# A nanobody against FlgN, swap by swap

The target is the FlgN protein from an unclassified Proteiniborus.

Target sequence: MVENIIIEMIELTEKKLESLDVILNLKSKQKEVIDQENMDDLSTIIDSIQEQINIIDKIDSLYILKLNELKSSTGMESIAQLNNEMYPKSRVLQDKLSKTNSKLQLIKALDDENNHLINEKFQETKDMLKNLRQGKKMAKGYFTEYNGTMFIDERN

Starting nanobody, numbered sequentially rather than by an antibody scheme: EVQLVESGGGLVQPGGSLRLSCAASGVTSSSYGMGWFRQAPGKGREFVATHRTILGRPRTNYADSVKGRFTISRDNAGNSVYLQMNSLRAEDTAVYYCLFLEGGENGGFILGVYWGQGTQVTVSS

Predicted starting complex, target first:
């Protein structure tokens, strides 16, 4: 039944929204951790975000199969093409997808803000190292630590 | 309209390798992903691998049954995806479908899916 397929897709989208909420909270905590220059906690936050992205990947793999079933049953090319009067639950799904997009925009804004903040901390460190090199000290290890751990790990 | 052209399937012995290719045309700016699903005779389609952007970052994902044996890659400029399949087993026998995911700018929601016609992979001695 087409309505049952849509209900399952809503349930998958709700689980995805839960993971996005966790990521959003972790990005907010990441800001505080960058301010505190706590590199161990920053690394832990990055790992936790990666775990949530892994969960999202699994959810999306199931969602793609349901989307294919829906396409086969209705002939639609996109969820936006579903007739809300014929399939009343399609409006709920469309609203949930819109909410997903809104959360992703919030997460991206926080990610951009956190990147800016860490670059400020990085520049302060570079300036300190420059002053030390003018006849005082060498502190290159400090620079490498900041570069190595700041953001979501893109490794497979 | 999005069109997908698949190639590289065939007959191979167990332990052998194949490389699948898929090119997409008619792609819109809202696209964020490509990948591979497969369907063995008498079974439903199952996930194999995806290459897509999640939260602004490129990411690959694999089914547990193919991890370490299959590698998905994507060309930097184009809308082509590849699947390098090593250490092939009889249970890998299936029609392999290229897919293209239509979604939002950040790749976090999926509005549509487009499939190729499939390419047969047969692993048999």
């Amino acid at each position: 039944m087409v309505e049952n397929i849509i209900i399952e897709m809503i349930e998958l989208t709700e689980k995805k929204l839960e993971s996005l909420d966790v990521i959003l909270n972790l990005k907010s905590k990441q800001k505080e951790v960058i301010d505190q220059e706590n590199m161990d906690d920053l690394s832990t936050i990055i790992d936790s975000i990666q775990e949530q992205i892994n969960i999202i990947d699994k959810i999306d793999s199931l969602y793609i199969l349901k989307l294919n079933e829906l396409k086969s049953s209705t002939g639609m090319e996109s969820i936006a093409q579903l007739n809300n009067e014929m399939y009343p639950k399609s409006r709920v799904l469309q609203d949930k997808l819109s909410k997903t997009n809104s959360k992703l925009q919030l997460i991206k804004a926080l990610d951009d803000e956190n990147n800016h903040l860490i670059n400020e901390k990085f520049q302060e460190t570079k300036d300190m190292l420059k002053n030390l090199r003018q006849g005082k000290k060498m502190a290159k290890g400090y620079f490498t630590e900041y570069n190595g751990t700041m953001f979501i790990d893109e490794r497979n | 309209e999005v069109q997908l052209v698949e190639s590289g399937g065939g007959l191979v012995q167990p332990g052998g390798s194949l490389r699948l290719s898929c090119a997409a045309s008619g792609v819109t700016s809202s696209s964020y992903g490509m990948g591979w699903f497969r369907q063995a005779p008498g079974k439903g389609r199952e996930f194999v691998a995806t290459h897509r952007t999640i939260l602004g970052r490129p990411r690959t994902n694999y089914a547990d049954s193919v991890k370490g044996r299959f590698t998905i890659s994507r060309d930097n400029a184009g809308n082509s995806v590849y699947l390098q399949m090593n250490s092939l087993r009889a249970e890998d026998t299936a029609v392999y479908y290229c897919l293209f995911l239509e979604g939002g700018e950040n790749g976090g929601f999926i509005l549509g899916v487009y499939w190729g016609q499939g390419t047969q992979v047969t692993v048999s001695s």

All structures and binding effects here are inferred by computation, not measured.

## The CDR2 tip and the CDR3 loop

The first mutant combines L55R and L111Y, and its predicted affinity turns out far lower than the starting design's. In CDR2, Leu55 lies against the target's hydrophobic Ile23, Ile53, Leu104 and Ile107. Arginine keeps only Leu104, reaching instead to target Lys108 and Asp111. In CDR3, Tyr111 retains a backbone hydrogen bond to target Ile79 and adds contact with Leu97. Binder Arg52 loses its salt bridge to target Asp57, which may contribute.

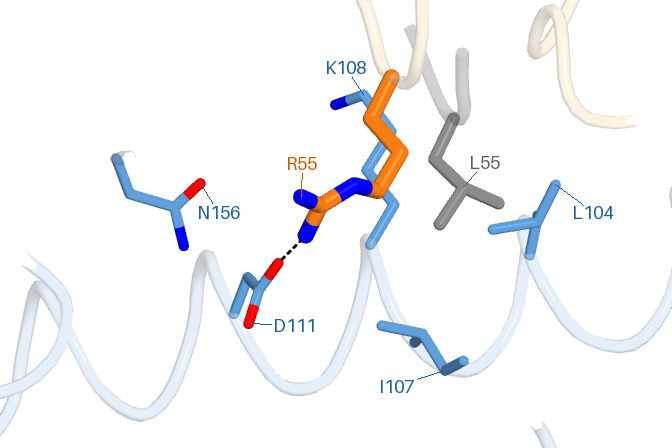
L55R near target Leu104, Lys108 and Asp111, with the old binder laid onto the new pose, the old side chain gray, the new one orange and target residues blue. Here and below, any dashes link polar atoms that lie close in one sampled model; the text goes by what most predictions agree on, which may be fewer bonds.

With L55S and L111G, the binder may well bind more avidly, and this predicted gain makes it the baseline, the design to beat. Ser55 gives up the hydrophobic patch, while Gly111 keeps the backbone bond to target Ile79. Binder Tyr32 gains hydrogen bonds to target Lys16 and Asp60, so smaller side chains may let other residues settle better.

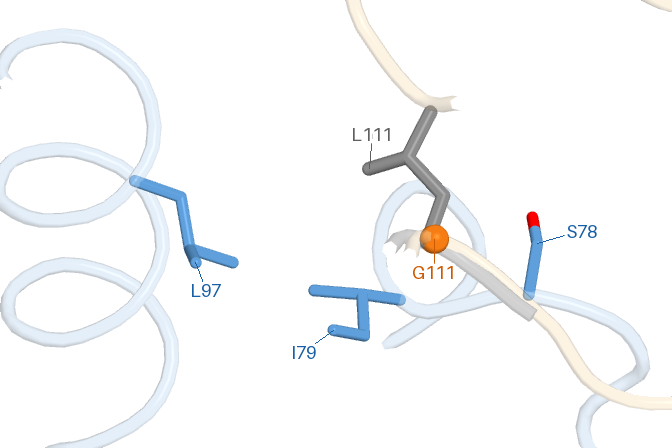
L111G beside target Ser78, Ile79 and Leu97.

If F109Y and G111D go ahead, the baseline is expected to be outperformed, so both are carried forward. Tyr109 stays against target Leu97 but leaves Asn101. Binder Asp111 keeps the backbone pairing, meets target Ser78 and adds hydrogen bonds to the backbone of Ile79 and Ala80. A carboxylate suits a loop's exposed amides, which plausibly explains the gain.

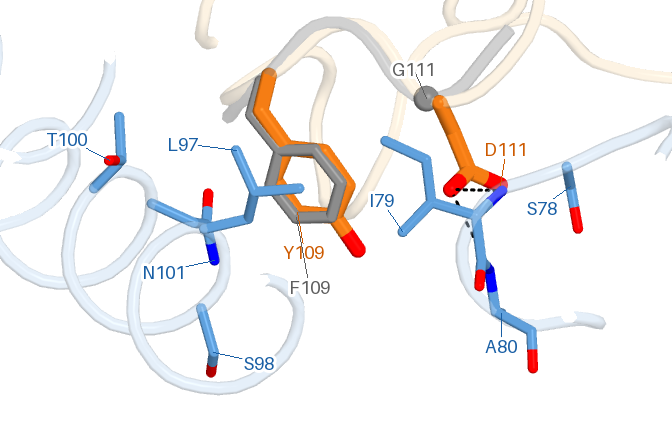
G111D and F109Y with target Ser78, Ile79, Ala80 and Leu97.

Predicted affinity following E105D and D111G turns out lower. In CDR3, the shorter Asp105 still touches target Asn101 but loses its hydrogen bond there. Gly111 forfeits the side-chain bonds to target Ile79 and Ala80. Either loss could matter.

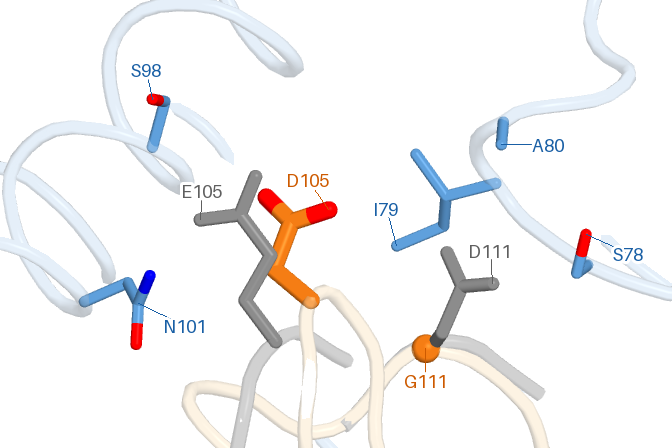
D111G and E105D with target Ile79, Ala80 and Asn101.

## The target's long helix and neighboring loop

With L101S and V113M, the binder is predicted to bind far less avidly. Binder Leu101 rests on target Ile64, whereas serine finds no lasting partner. Met113 spreads along the helix but loses valine's backbone bond to target Lys71. The pose shifts, and binder Asp111 loses part of its hold on the loop. Less hydrophobic cover at 101 and extra bulk at 113 are both plausible causes.

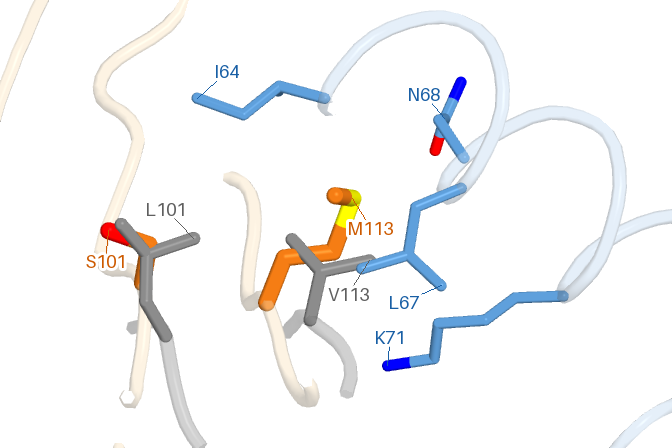
V113M and L101S against target Ile64, Leu67, Asn68 and Lys71.

If R59F and D111P are made, the baseline is expected to remain much the better binder. The mutant cannot be placed reliably, so its contacts are unknown. Chemically, phenylalanine cannot reproduce the salt bridge from CDR2's Arg59 to target Asp57, and proline has neither a carboxylate nor a backbone NH to offer the target loop.

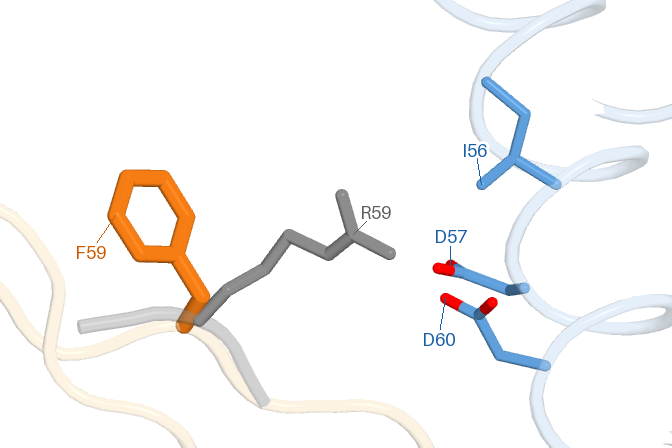
R59F near target Ile56, Asp57 and Asp60, with the mutant laid onto the earlier design's pose.

Computed affinity after T50N and D111F is far lower. In CDR2, Thr50 only grazes target Ile64, and Asn50 makes no stable contact. Phe111 preserves the backbone pairing with target Ile79 but cannot supply aspartate's side-chain bonds, probably the greater loss.

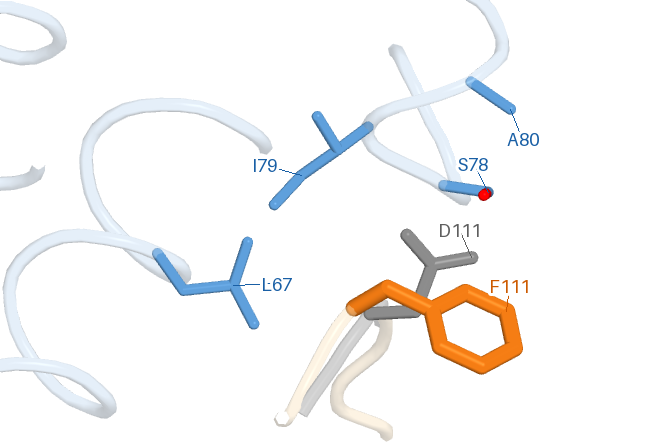
D111F beside target Leu67, Ser78, Ile79 and Ala80.

With S55L and Y109V, the modelled binder holds the target less avidly. Leu55 trades serine's hydrogen bond to target Gln105 for Ile23, Ile53 and Ile107, while Val109 touches target Leu97, Thr100 and Asn101. The pose shifts, however, and binder Ile110 and Asp111 lose their backbone bonds to target Tyr63 and Ile79. The added packing apparently fails to compensate.

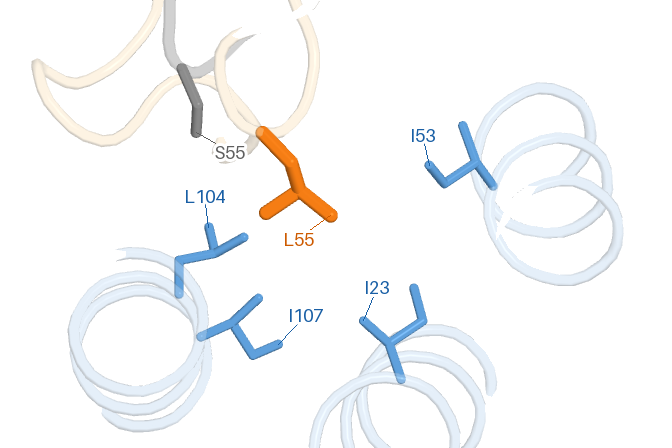
S55L among target Ile23, Ile53, Leu104 and Ile107, with the old binder laid onto the new pose.

If R59I and G112N go ahead, the baseline is predicted to be surpassed, and this mutant replaces it. Ile59 surrenders the salt bridge to target Asp57, but binder Arg52 takes it over. Where Gly112 merely brushes the target, Asn112 hydrogen-bonds to target Lys71 and to both the side chain and backbone of Glu77. This wider polar network is a likely source of the gain.

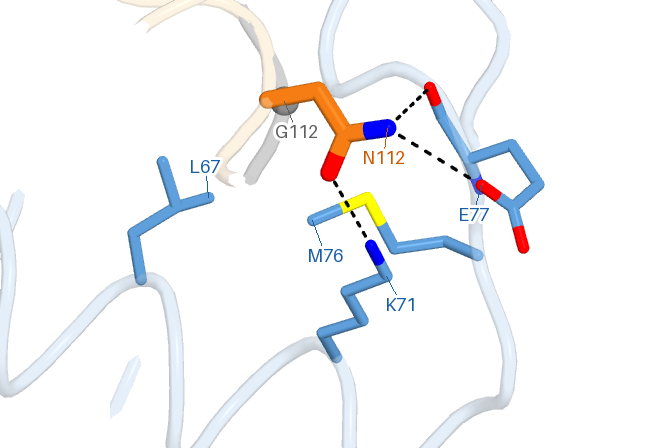
G112N with target Leu67, Lys71, Met76 and Glu77.

## The helix around target Leu97 and Asn101

Predicted affinity following R57Y and N106T is essentially unchanged, so the baseline stays. Either side chain at CDR2 position 57 only skims target Asn115. In CDR3, Thr106 turns a glancing contact into hydrogen bonds with target Asn101, perhaps merely replacing bonds to water.

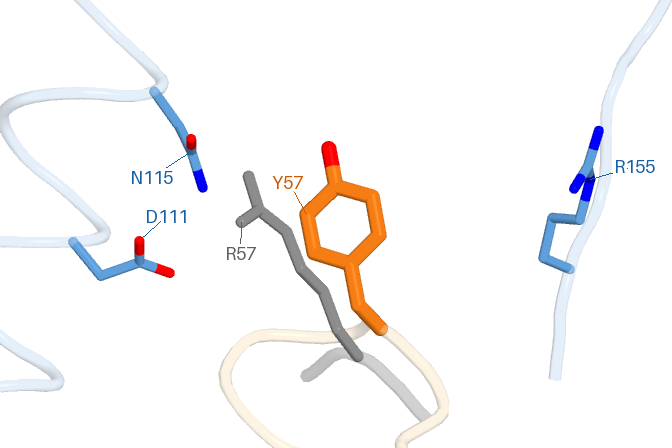
R57Y near target Asp111, Asn115 and Arg155.

With S55L and D111L, the binder is expected to bind far less avidly. Leu55 returns to the target's hydrophobic patch, while Leu111 has no steady contact in place of aspartate's bonds to the loop. The binder moves, and its Tyr32 lets go of target Lys16 and Asp60. Leucine at 55 may pull toward a competing pose.

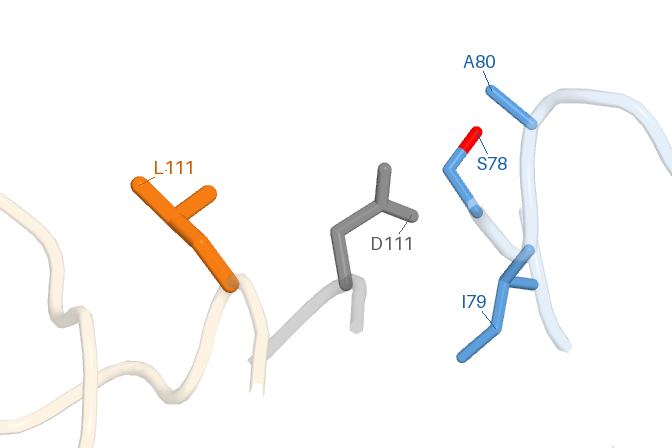
D111L beside target Ser78, Ile79 and Ala80.

If I54L and Y109M are introduced, the baseline remains the better binder by prediction. In CDR2, Leu54 reaches target Lys108, where isoleucine has no regular partner. Met109 keeps target Leu97 and adds Asn101. Binder Glu105, though, loses its hydrogen bonds to target Ser98 and Asn101, and binder Glu1 nears the like-charged target Glu77. Both changes may be costly.

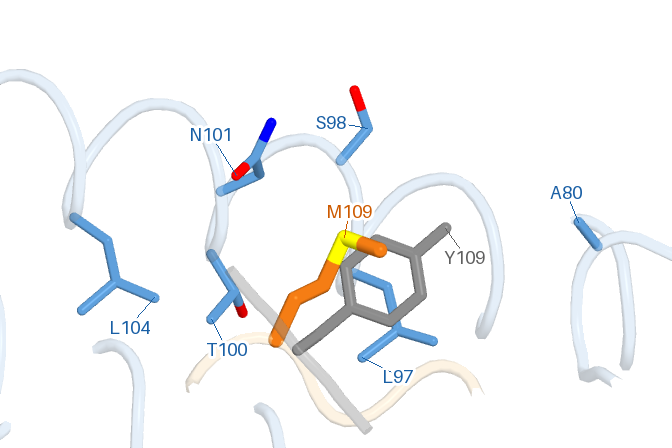
Y109M with target Leu97, Ser98 and Asn101.

Modelled affinity following Y109F and D111L turns out far lower. Phe109 keeps target Leu97 and adds Asn101, but Leu111 only leans on target Ser78, without any of aspartate's hydrogen bonds. Binder Asn112 also loses a bond to target Glu77, and binder Glu105 leaves target Ser98, suggesting that these polar contacts support one another.

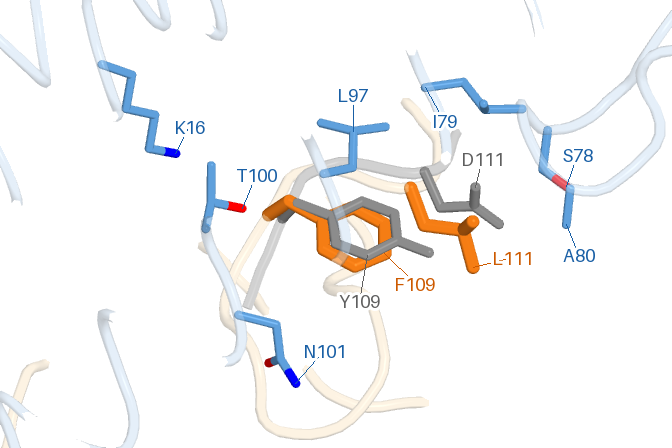
D111L and Y109F with target Ser78, Ile79, Leu97 and Asn101.

With S55L and Y109R, predicted binding is far less avid. Arg109 abandons target Leu97 for Asn101, as might be expected when a charge replaces a ring beside a nonpolar residue. Leu55 again occupies the hydrophobic patch, the pose again shifts, and binder Tyr32 loses target Lys16 and Asp60.

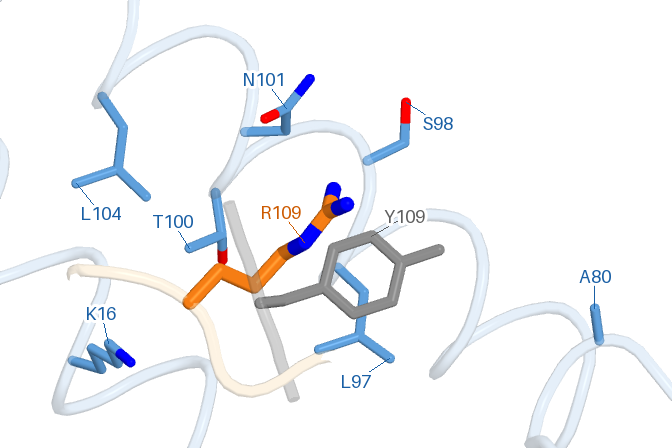
Y109R with target Lys16, Leu97 and Asn101.

If R57Q and N106E go ahead, the baseline is expected to be roughly matched, and it is retained. Gln57 drops a faint contact with target Asn115. Glu106 hydrogen-bonds to target Asn101 and lies against Gln105, but closer contact here again brings no clear benefit.

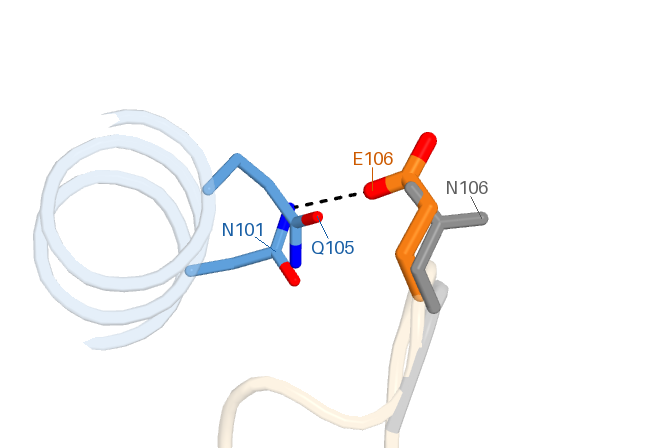
N106E beside target Asn101 and Gln105.

## The base of CDR3

Computed affinity following L99F and N106D comes out lower. Phe99 meets target Ile64 as leucine does, and Asp106 remains as peripheral as asparagine. These direct contacts explain little, but binder Glu105 loses its bonds to target Ser98 and Asn101, which suggests an indirect cost.

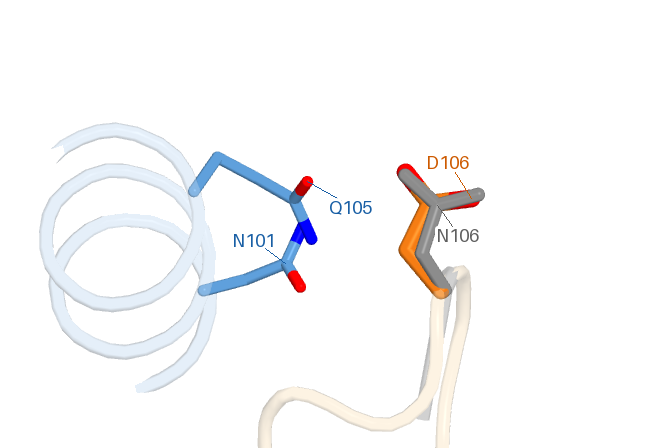
N106D beside target Asn101 and Gln105.

With S55A and V113I, the binder may well bind less avidly, according to the prediction. Ala55, like serine, scarcely reaches target Lys108. Ile113 keeps valine's contact with target Leu67 and its backbone bond to Lys71, and adds Asn68. The contacts do not account for this decline.

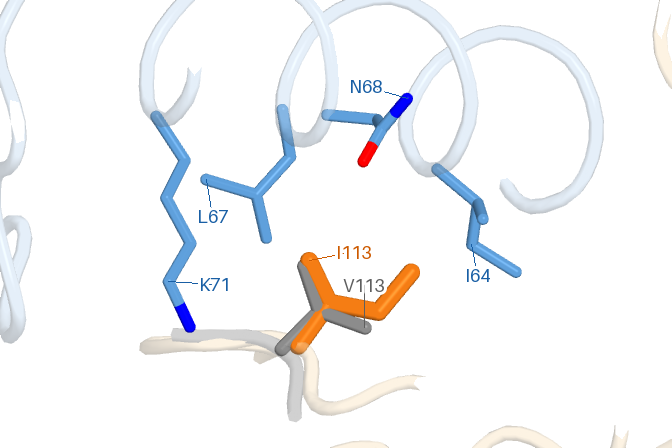
V113I against target Ile64, Leu67, Asn68 and Lys71.

## The whole interface

The best design is the baseline reached with R59I and G112N. It differs from the start by L55S, R59I, F109Y, L111D and G112N, and is predicted to bind far better, with a confidently modelled interface.

Final sequence: EVQLVESGGGLVQPGGSLRLSCAASGVTSSSYGMGWFRQAPGKGREFVATHRTISGRPITNYADSVKGRFTISRDNAGNSVYLQMNSLRAEDTAVYYCLFLEGGENGGYIDNVYWGQGTQVTVSS

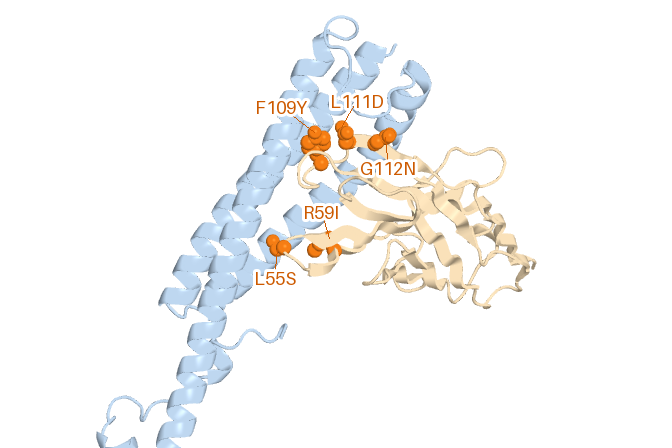
The final complex, with the target pale blue, the binder pale orange and the side chains that differ from the start as orange spheres.

The predictions favor a hydrophobic core around target Ile64, supplied by binder Phe37, Leu99, Leu101, Ile110 and Trp115, with Val113 on target Leu67 and Tyr109 on target Leu97. Around it they favor well-placed polar groups: binder Asp111 against the target's Ser78 to Ala80 loop, and Asn112 between target Lys71 and Glu77. Binder Tyr32 should keep its bonds to target Lys16 and Asp60, as should Glu105 to target Ser98 and Asn101, while an arginine pairs with target Asp57.

Binder position 55 appears to prefer serine, since every return to leucine accompanies a shifted pose and weaker predicted binding. Positions 57 and 106 seem to offer little. The predictions argue against hydrophobic residues or proline at 111, extra bulk at 99 or 113, serine at 101 and nonaromatic residues at 109. Because the swaps come in pairs, each of these preferences remains an inference.